The target is a LytTR family transcriptional regulator DNA-binding domain-containing protein from Paenibacillus.

Target sequence: MLTVSKDVDGKCGKVDLPIQDILYMSYDRWKERVIIHTFHGVFYQVGTLKFWETLLNNSGCNFLNVDRSNSINMEKVVLMNSVFRVAYFSHDISKDSPKCQIAIRRYEEVAQTLNFFNPNIVFVT

Starting minibinder sequence: NEEEEYYEILVDLAKDFMEYQVGEEVDMDEDDYEELLKLIDEYMEKLAKKAKNPEMLYIYFLMMKDEIIEDLKEKIKERQRKKQ

Predicted structure:
């Protein structure tokens, strides 16, 4: 369980979130918050993306840094679009489906790492 | 109905891609970011007017994406130069 804020400023209180629900983490430099992405919405933490990636990886998770602002839970990736260099966490893609962008300079490395970690990931073009 | 949903997904994905790609190469403030989003919308509307169906829109975007991204980068950089 991870305690996270419901909103940027803590005004709506906390939620205890199963760490297994985390799809990816992003950093919003204007709000100065780490954003925790799940199928049920987004939640917030203070601190840095590197801190939370390190903490969760030392707690049994498998987060991978994929650009300056994103860290992806490798266990949750099911689909990769190689044209747009984006990872999805469900097979039935809709407008509102969570997705995580991957840096062009990191994509080949990230795709190879993800494929090694989970050979069942579907790559589409 | 199904083609409209596909088109909407494609348009959103293309917009997100261009935003991320420019953002990786150009350091922008919030004003620059808002201008970028405006320019992306203008490009996608132009492509949508030429496209006969969602597949053609996707094909046109793929053919033009590198050119569009270079133009977006240059327009934002020119804007930043004028601010100095």
């Amino acid at each position: 369980m991870l305690t996270v804020s419901k909103d940027v400023d803590g005004k709506c209180g906390k939620v205890d979130l199963p760490i297994q629900d985390i799809l990816y983490m992003s950093y919003d430099r204007w709000k100065e918050r780490v954003i925790i992405h799940t199928f049920h919405g987004v939640f917030y933490q203070v601190g840095t993306l590197k801190f939370w990636e390190t903490l969760l990886n030392n707690s049994g998770c498998n987060f991978l840094n994929v650009d300056r602002s994103n860290s992806i839970n490798m266990e949750k990736v099911v689909l990769m679009n190689s044209v747009f260099r984006v990872a999805y966490f469900s097979h039935d893609i809709s407008k509102d489906s969570p997705k995580c962008q991957i840096a062009i300079r990191r994509y080949e490395e990230v795709a190879q790492t993800l494929n090694f970690f989970n050979p069942n990931i579907v790559f589409v073009t | 109905n199904e083609e409209e949903e596909y088109y909407e997904i494609l348009v959103d994905l293309a917009k997100d891609f261009m935003e991320y790609q420019v953002g990786e190469e150009v350091d922008m403030d919030e004003d620059d970011y808002e201008e970028l989003l405006k320019l992306i919308d203008e490009y996608m509307e132009k492509l949508a007017k030429k496209a006969k169906n969602p597949e053609m829109l996707y094909i046109y975007f793929l053919m033009m994406k590198d050119e569009i991204i270079e133009d977006l980068k240059e327009k934002i950089k020119e804007r930043q130069r004028k601010k100095q």

All the structures and effects described here are computed predictions, and none has been tested in an experiment.

Step 1 made Tyr33Phe in the binder's second helix, with Tyr58His and Ile69Thr in its third. Predicted binding was about the same as for the starting design. Neither sequence could be placed on the target with confidence, so there were no reliable contacts to compare. The starting design remained the template, the best design so far and the base for the next edits.

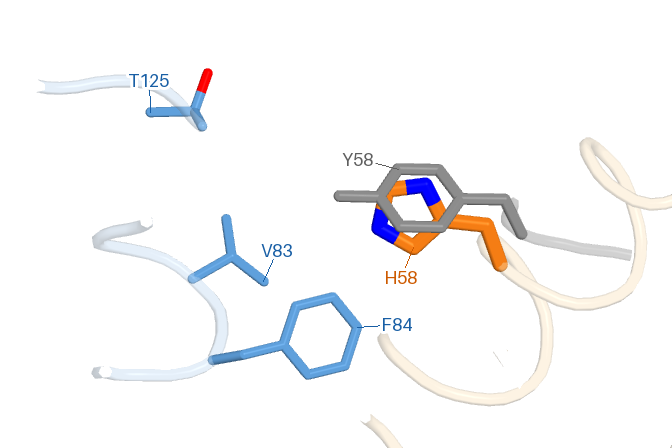
Tyr58His near the target's Val83, Phe84 and Thr125, with the old side chain in gray, the new one in orange and target residues in blue. Each close-up shows one of several predicted models, with close polar atoms joined by dashes; a bond that most other predictions lack is treated as absent in the text.

Step 2 combined Asp12Gln and Ala14Gln in the first helix with Asp27Asn in the loop after it, and came out behind in the prediction. The edits removed two negative charges and enlarged a small side chain. With the binder's position still uncertain, no contact could explain the drop, and the edits were discarded.

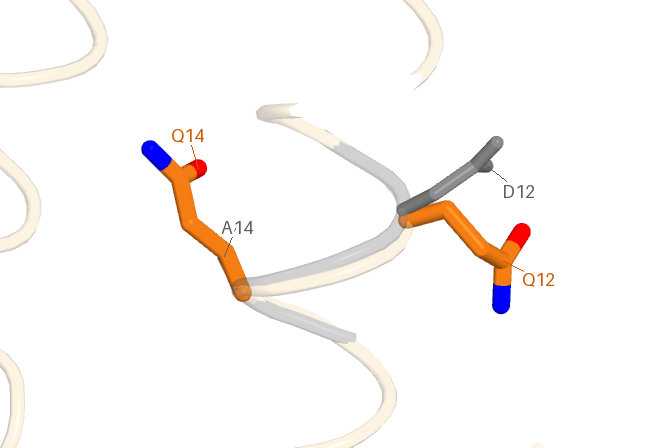
Asp12Gln and Ala14Gln, with the old binder laid onto the new pose and no target residue close enough to draw.

In step 3, Tyr33Phe was made alone, and predicted affinity rose sharply. The binder now had a well-defined pose, with its Phe33 resting against the target's Trp30. Removing the hydroxyl left a wholly nonpolar ring, a reasonable partner for tryptophan, though that may not explain the whole gain. The same edit had brought no benefit alongside its companions in step 1. This design became the template.

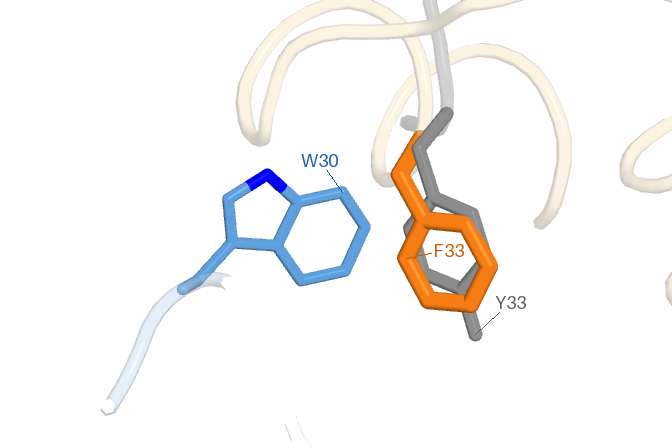
Tyr33Phe beside the target's Trp30.

Step 4 tried Phe61Trp in the third helix, and predicted binding was much weaker. The binder's Phe61 had lain against the target's Phe84, but with tryptophan the complex lost its clear arrangement. The larger ring may have been hard to accommodate among this template's side chains. Phe61 stayed.

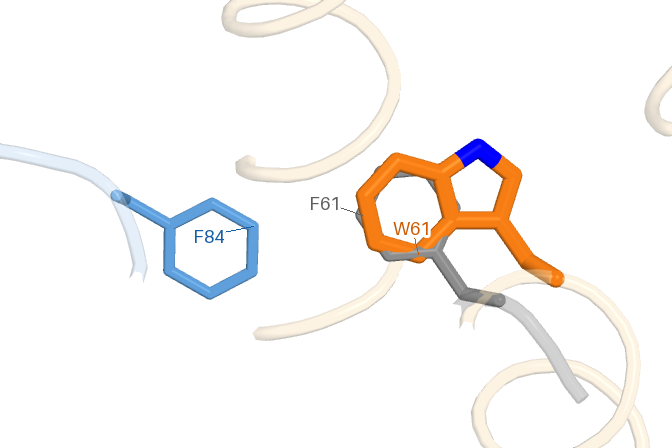
Phe61Trp next to the target's Phe84.

Step 5 brought together Gln21Ala and Gly23Glu in the first helix and Glu30Lys in the second. The design came out far behind in the prediction. In the template, Gln21 had only grazed the target's Arg85 and Ile104, Gly23 had no consistent partner, and Glu30 had brushed the target's Trp30. Such light contacts did little to explain why the variant could no longer be placed reliably. None of the edits was kept.

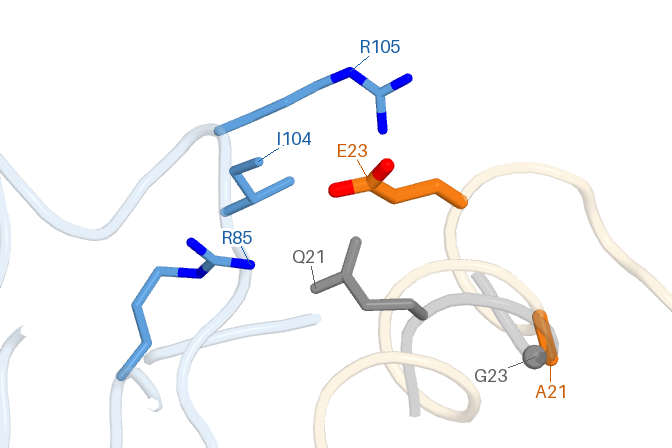
Gln21Ala and Gly23Glu near the target's Arg85, Ile104 and Arg105, with the variant laid onto the earlier design's pose.

With Asp16Ser in the first helix and Glu30Lys, step 6 saw predicted affinity fall. The binder's Asp16 had sat against the target's Lys99 and formed a salt bridge with it, whereas serine offered that lysine only a hydrogen bond. Lys30 made fuller contact with the target's Trp30 than glutamate had. Losing the charge pair may have cost something, but the two edits could not be judged separately, and the template was unchanged.

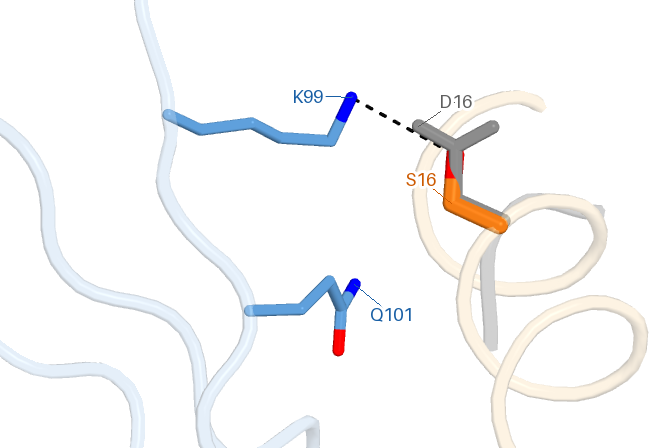
Asp16Ser with the target's Lys99 and Gln101.

Step 7 made Ala14Gly, Asp16Ser and Tyr20Ser, all in the first helix, and predicted binding was much stronger. Position 14 stayed at the edge of the target's Phe84. Ser16 gave up the Lys99 salt bridge and hydrogen-bonded to the target's Gln101. The bulky Tyr20 had contacted the target's Asp67, Gln101, Ile102 and Ala103, with hydrogen bonds to Asp67 and the Ala103 backbone, while Ser20 touched only Gln101.

Elsewhere, the binder's Glu5 gained contact with the target's Ser94, and its Glu24 with the target's Ile104. Smaller side chains may have let the helix settle better along its length, although no single edit could be credited. All three entered the template.

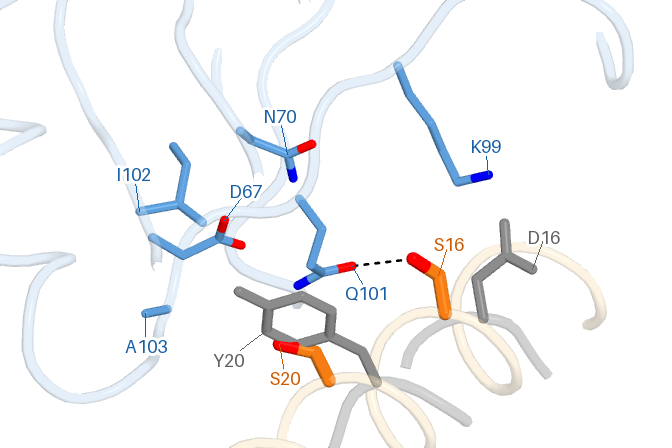
Tyr20Ser and Asp16Ser among the target's Asp67, Lys99, Gln101, Ile102 and Ala103.

Step 8 tested Glu30Met, which lowered predicted affinity steeply. The binder's Glu30 had by now been lying against the target's Trp30, and methionine left the pose in doubt. A nonpolar side chain might seem a natural neighbor for tryptophan, but this possibly exposed position may have been better served by a charged tip. The edit was dropped.

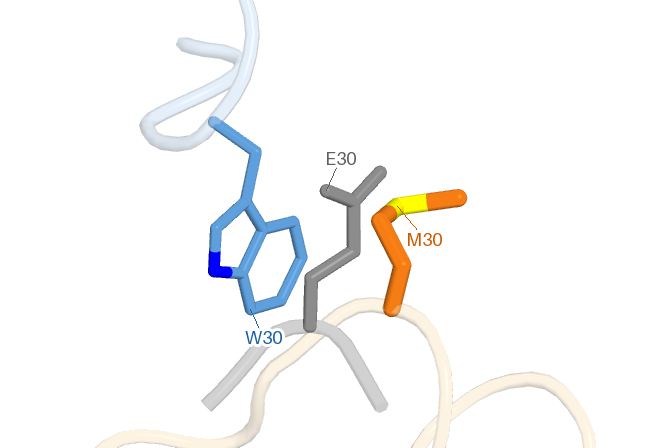
Glu30Met by the target's Trp30, with the variant laid onto the earlier design's pose.

Step 9 combined Leu10Met and Glu24His in the first helix with Phe61Met in the third, and finished far behind in the prediction. The binder's Leu10 and Phe61 had both pressed against the target's Phe84. Glu24 had contacted the target's Ala103 and Ile104, hydrogen-bonded to the Ile104 backbone and formed a salt bridge with Arg105. The variant had no dependable pose. Removing that negative charge or putting flexible methionines around Phe84 could each have done harm, and the template stood.

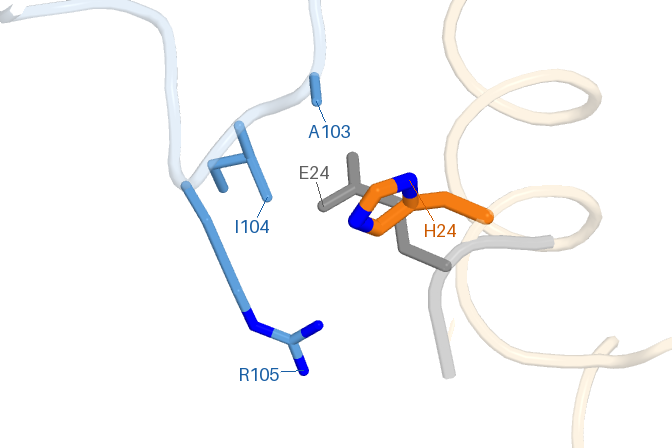
Glu24His beside the target's Ala103, Ile104 and Arg105.

In step 10, Glu30Lys was made by itself, and predicted binding was much weaker. Glutamate's contact with the target's Trp30 gave way to an uncertain placement of the whole binder. Lysine can lie well along an aromatic ring, so the lost contact alone did not explain why this template handled the charge reversal so poorly. Glu30 was retained.

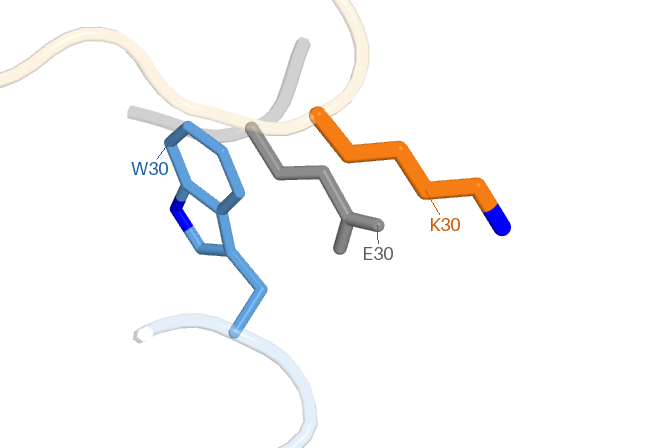
Glu30Lys near the target's Trp30, with the variant laid onto the earlier design's pose.

Step 11 made Phe33Leu, and predicted affinity fell a long way. Leucine still reached the target's Trp30, as phenylalanine had. The difference probably lay in the quality of the contact, since a branched side chain cannot offer tryptophan the broad, flat face of a ring. The binder kept Phe33.

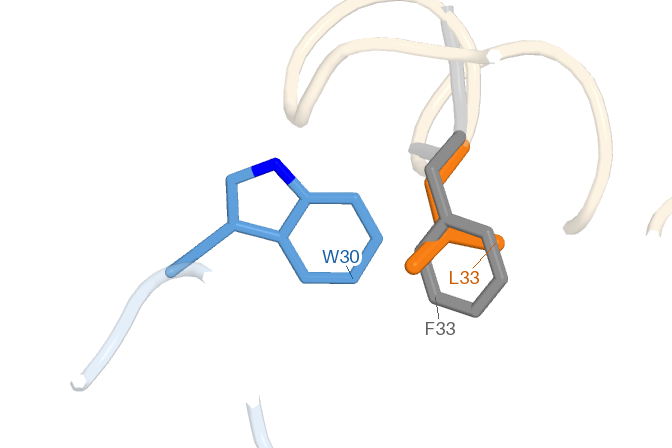
Phe33Leu against the target's Trp30.

Step 12 restored the original residue with Phe33Tyr, and came out roughly level in the prediction. Tyrosine lay against the target's Trp30 just as phenylalanine did. Together with the leucine result, this suggested that the aromatic ring was what mattered here, and that the benefit of removing the hydroxyl in step 3 depended on the surrounding sequence. Phe33 remained in the template.

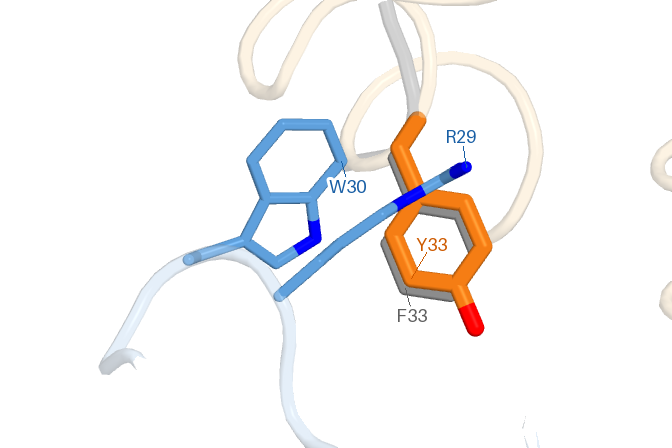
Phe33Tyr with the target's Arg29 and Trp30.

Step 13 joined Asp12Glu in the first helix to Tyr58Ile and Leu62Phe in the third. Predicted binding was far weaker. The binder's Asp12 had formed a salt bridge with the target's Lys99, Tyr58 had covered the target's Val83 and Phe84, and Leu62 had skimmed Val83. No trustworthy pose remained. Taking the ring from position 58 while adding bulk at 62 may have spoiled the fit around that hydrophobic patch, though the longer acid at 12 could also have contributed. All three were set aside.

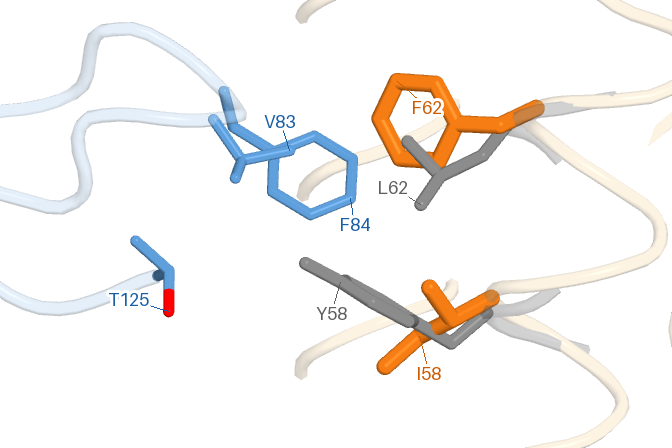
Tyr58Ile and Leu62Phe near the target's Val83, Phe84 and Thr125.

In step 14, Gln21Ala and Gly23Glu were paired, and predicted affinity rose. Ala21 kept a faint contact with the target's Ile104 and lost the one with Arg85. Glu23 formed a salt bridge with the target's Arg29, where glycine had lacked a partner. The binder's Phe17 and Ser20 also gained contact with Ile104, and Glu24 with Arg105, while the binder's Met28 lost its backbone hydrogen bond to Arg29.

The added acid plausibly suited this arginine-rich surface, and both new residues favor helices. The pair had fared badly in step 5, but on an earlier template and together with Glu30Lys. This time both were carried forward.

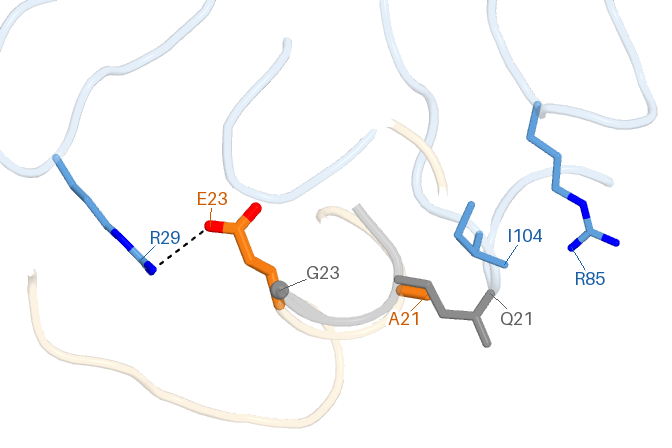
Gly23Glu and Gln21Ala with the target's Arg29, Arg85 and Ile104.

Step 15 made Phe17Tyr in the first helix along with Glu30Lys and Phe61Trp, and came out ahead in the prediction. Tyr17 preserved phenylalanine's contacts with the target's Phe84, Arg85 and Ile104, and its backbone gained a hydrogen bond to the target's Gln101. Lys30 and Trp61 met the same target residues as their predecessors, Trp30 and Phe84 respectively. The binder's Glu25 also picked up a salt bridge with the target's Arg105.

Glu30Lys and Phe61Trp had each sharply weakened predicted binding when made alone on earlier templates. Their effects apparently depended on context, and it was unclear whether they now helped or were merely tolerated. All three edits joined the template.

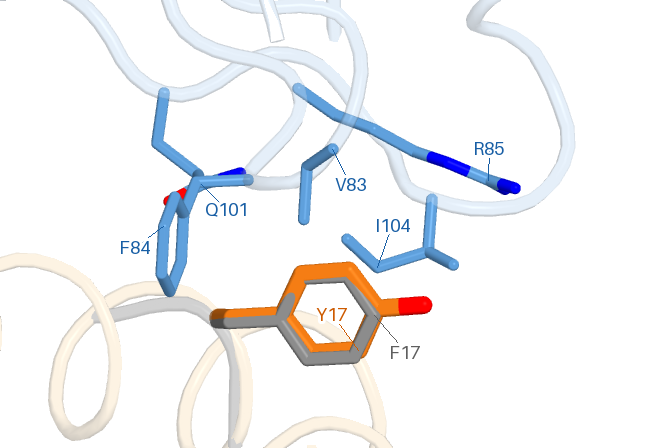
Phe17Tyr among the target's Val83, Phe84, Arg85, Gln101 and Ile104.

Step 16 paired Tyr43Lys in the second helix with Tyr58His, and predicted affinity hardly moved. Position 43 had no steady contact with the target before or after. His58 lay against the target's Val83 and Phe84 as tyrosine had, suggesting that a smaller ring could serve. The binder's Leu62 gained contact with Val83, and the salt bridge to the target's Arg105 passed from Glu25 to Glu24. With no clear gain, the template was left as it was.

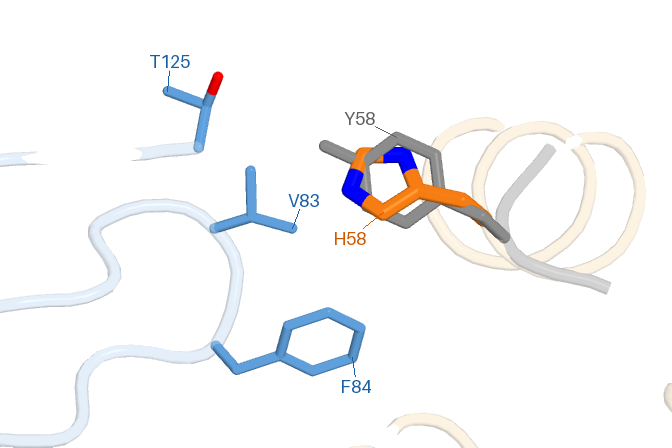
Tyr58His beside the target's Val83, Phe84 and Thr125.

The best design overall was the one from step 15, carrying Ala14Gly, Asp16Ser, Phe17Tyr, Tyr20Ser, Gln21Ala, Gly23Glu, Glu30Lys, Tyr33Phe and Phe61Trp. It had a confidently modelled interface and far stronger predicted binding than the starting design.

Final sequence: NEEEEYYEILVDLGKSYMESAVEEEVDMDKDDFEELLKLIDEYMEKLAKKAKNPEMLYIYWLMMKDEIIEDLKEKIKERQRKKQ

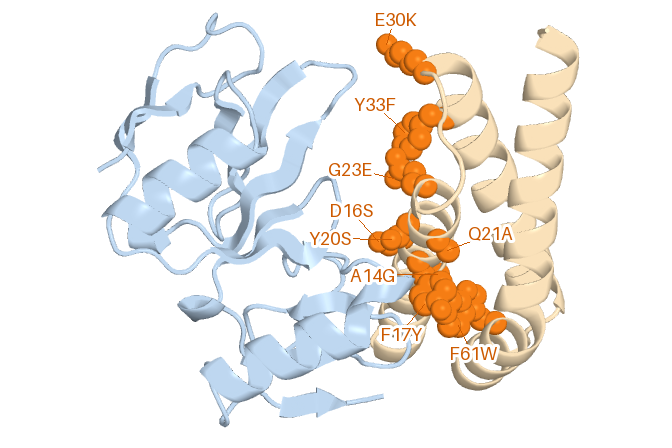
The whole final complex, with the target in pale blue, the binder in pale orange and the side chains that differ from the start as orange spheres.

For this target, the predictions favored a hydrophobic cluster around its Phe84, supplied by the binder's Leu10, Leu13, Tyr17, Tyr58 and Trp61, with rings at 17, 58 and 61. They also favored an aromatic residue at binder position 33, either phenylalanine or tyrosine in the later comparison, against the target's Trp30. Small polar residues at 16 and 20 suited the target's Gln101, while the binder's Glu5 and Ile9 extended the interface to the target's Ser94 and Lys95.

Acidic residues were favored where the first helix ran into the loop. The binder's Glu24 hydrogen-bonded to the backbone of the target's Ile104 and Arg105, Glu25 paired with Arg105, and Asp27 paired with the target's Arg68. The backbones of binder residues 23 and 28 added hydrogen bonds to Arg68 and Arg29, respectively.

The predictions argued against leucine at binder position 33 and methionine at 30 and, less certainly because those edits came in groups, against losing the acid at 24 or the rings at 58 and 61. Lysine at 30 and tryptophan at 61 came out ahead only together and alongside Tyr17, so neither should be expected to help on its own.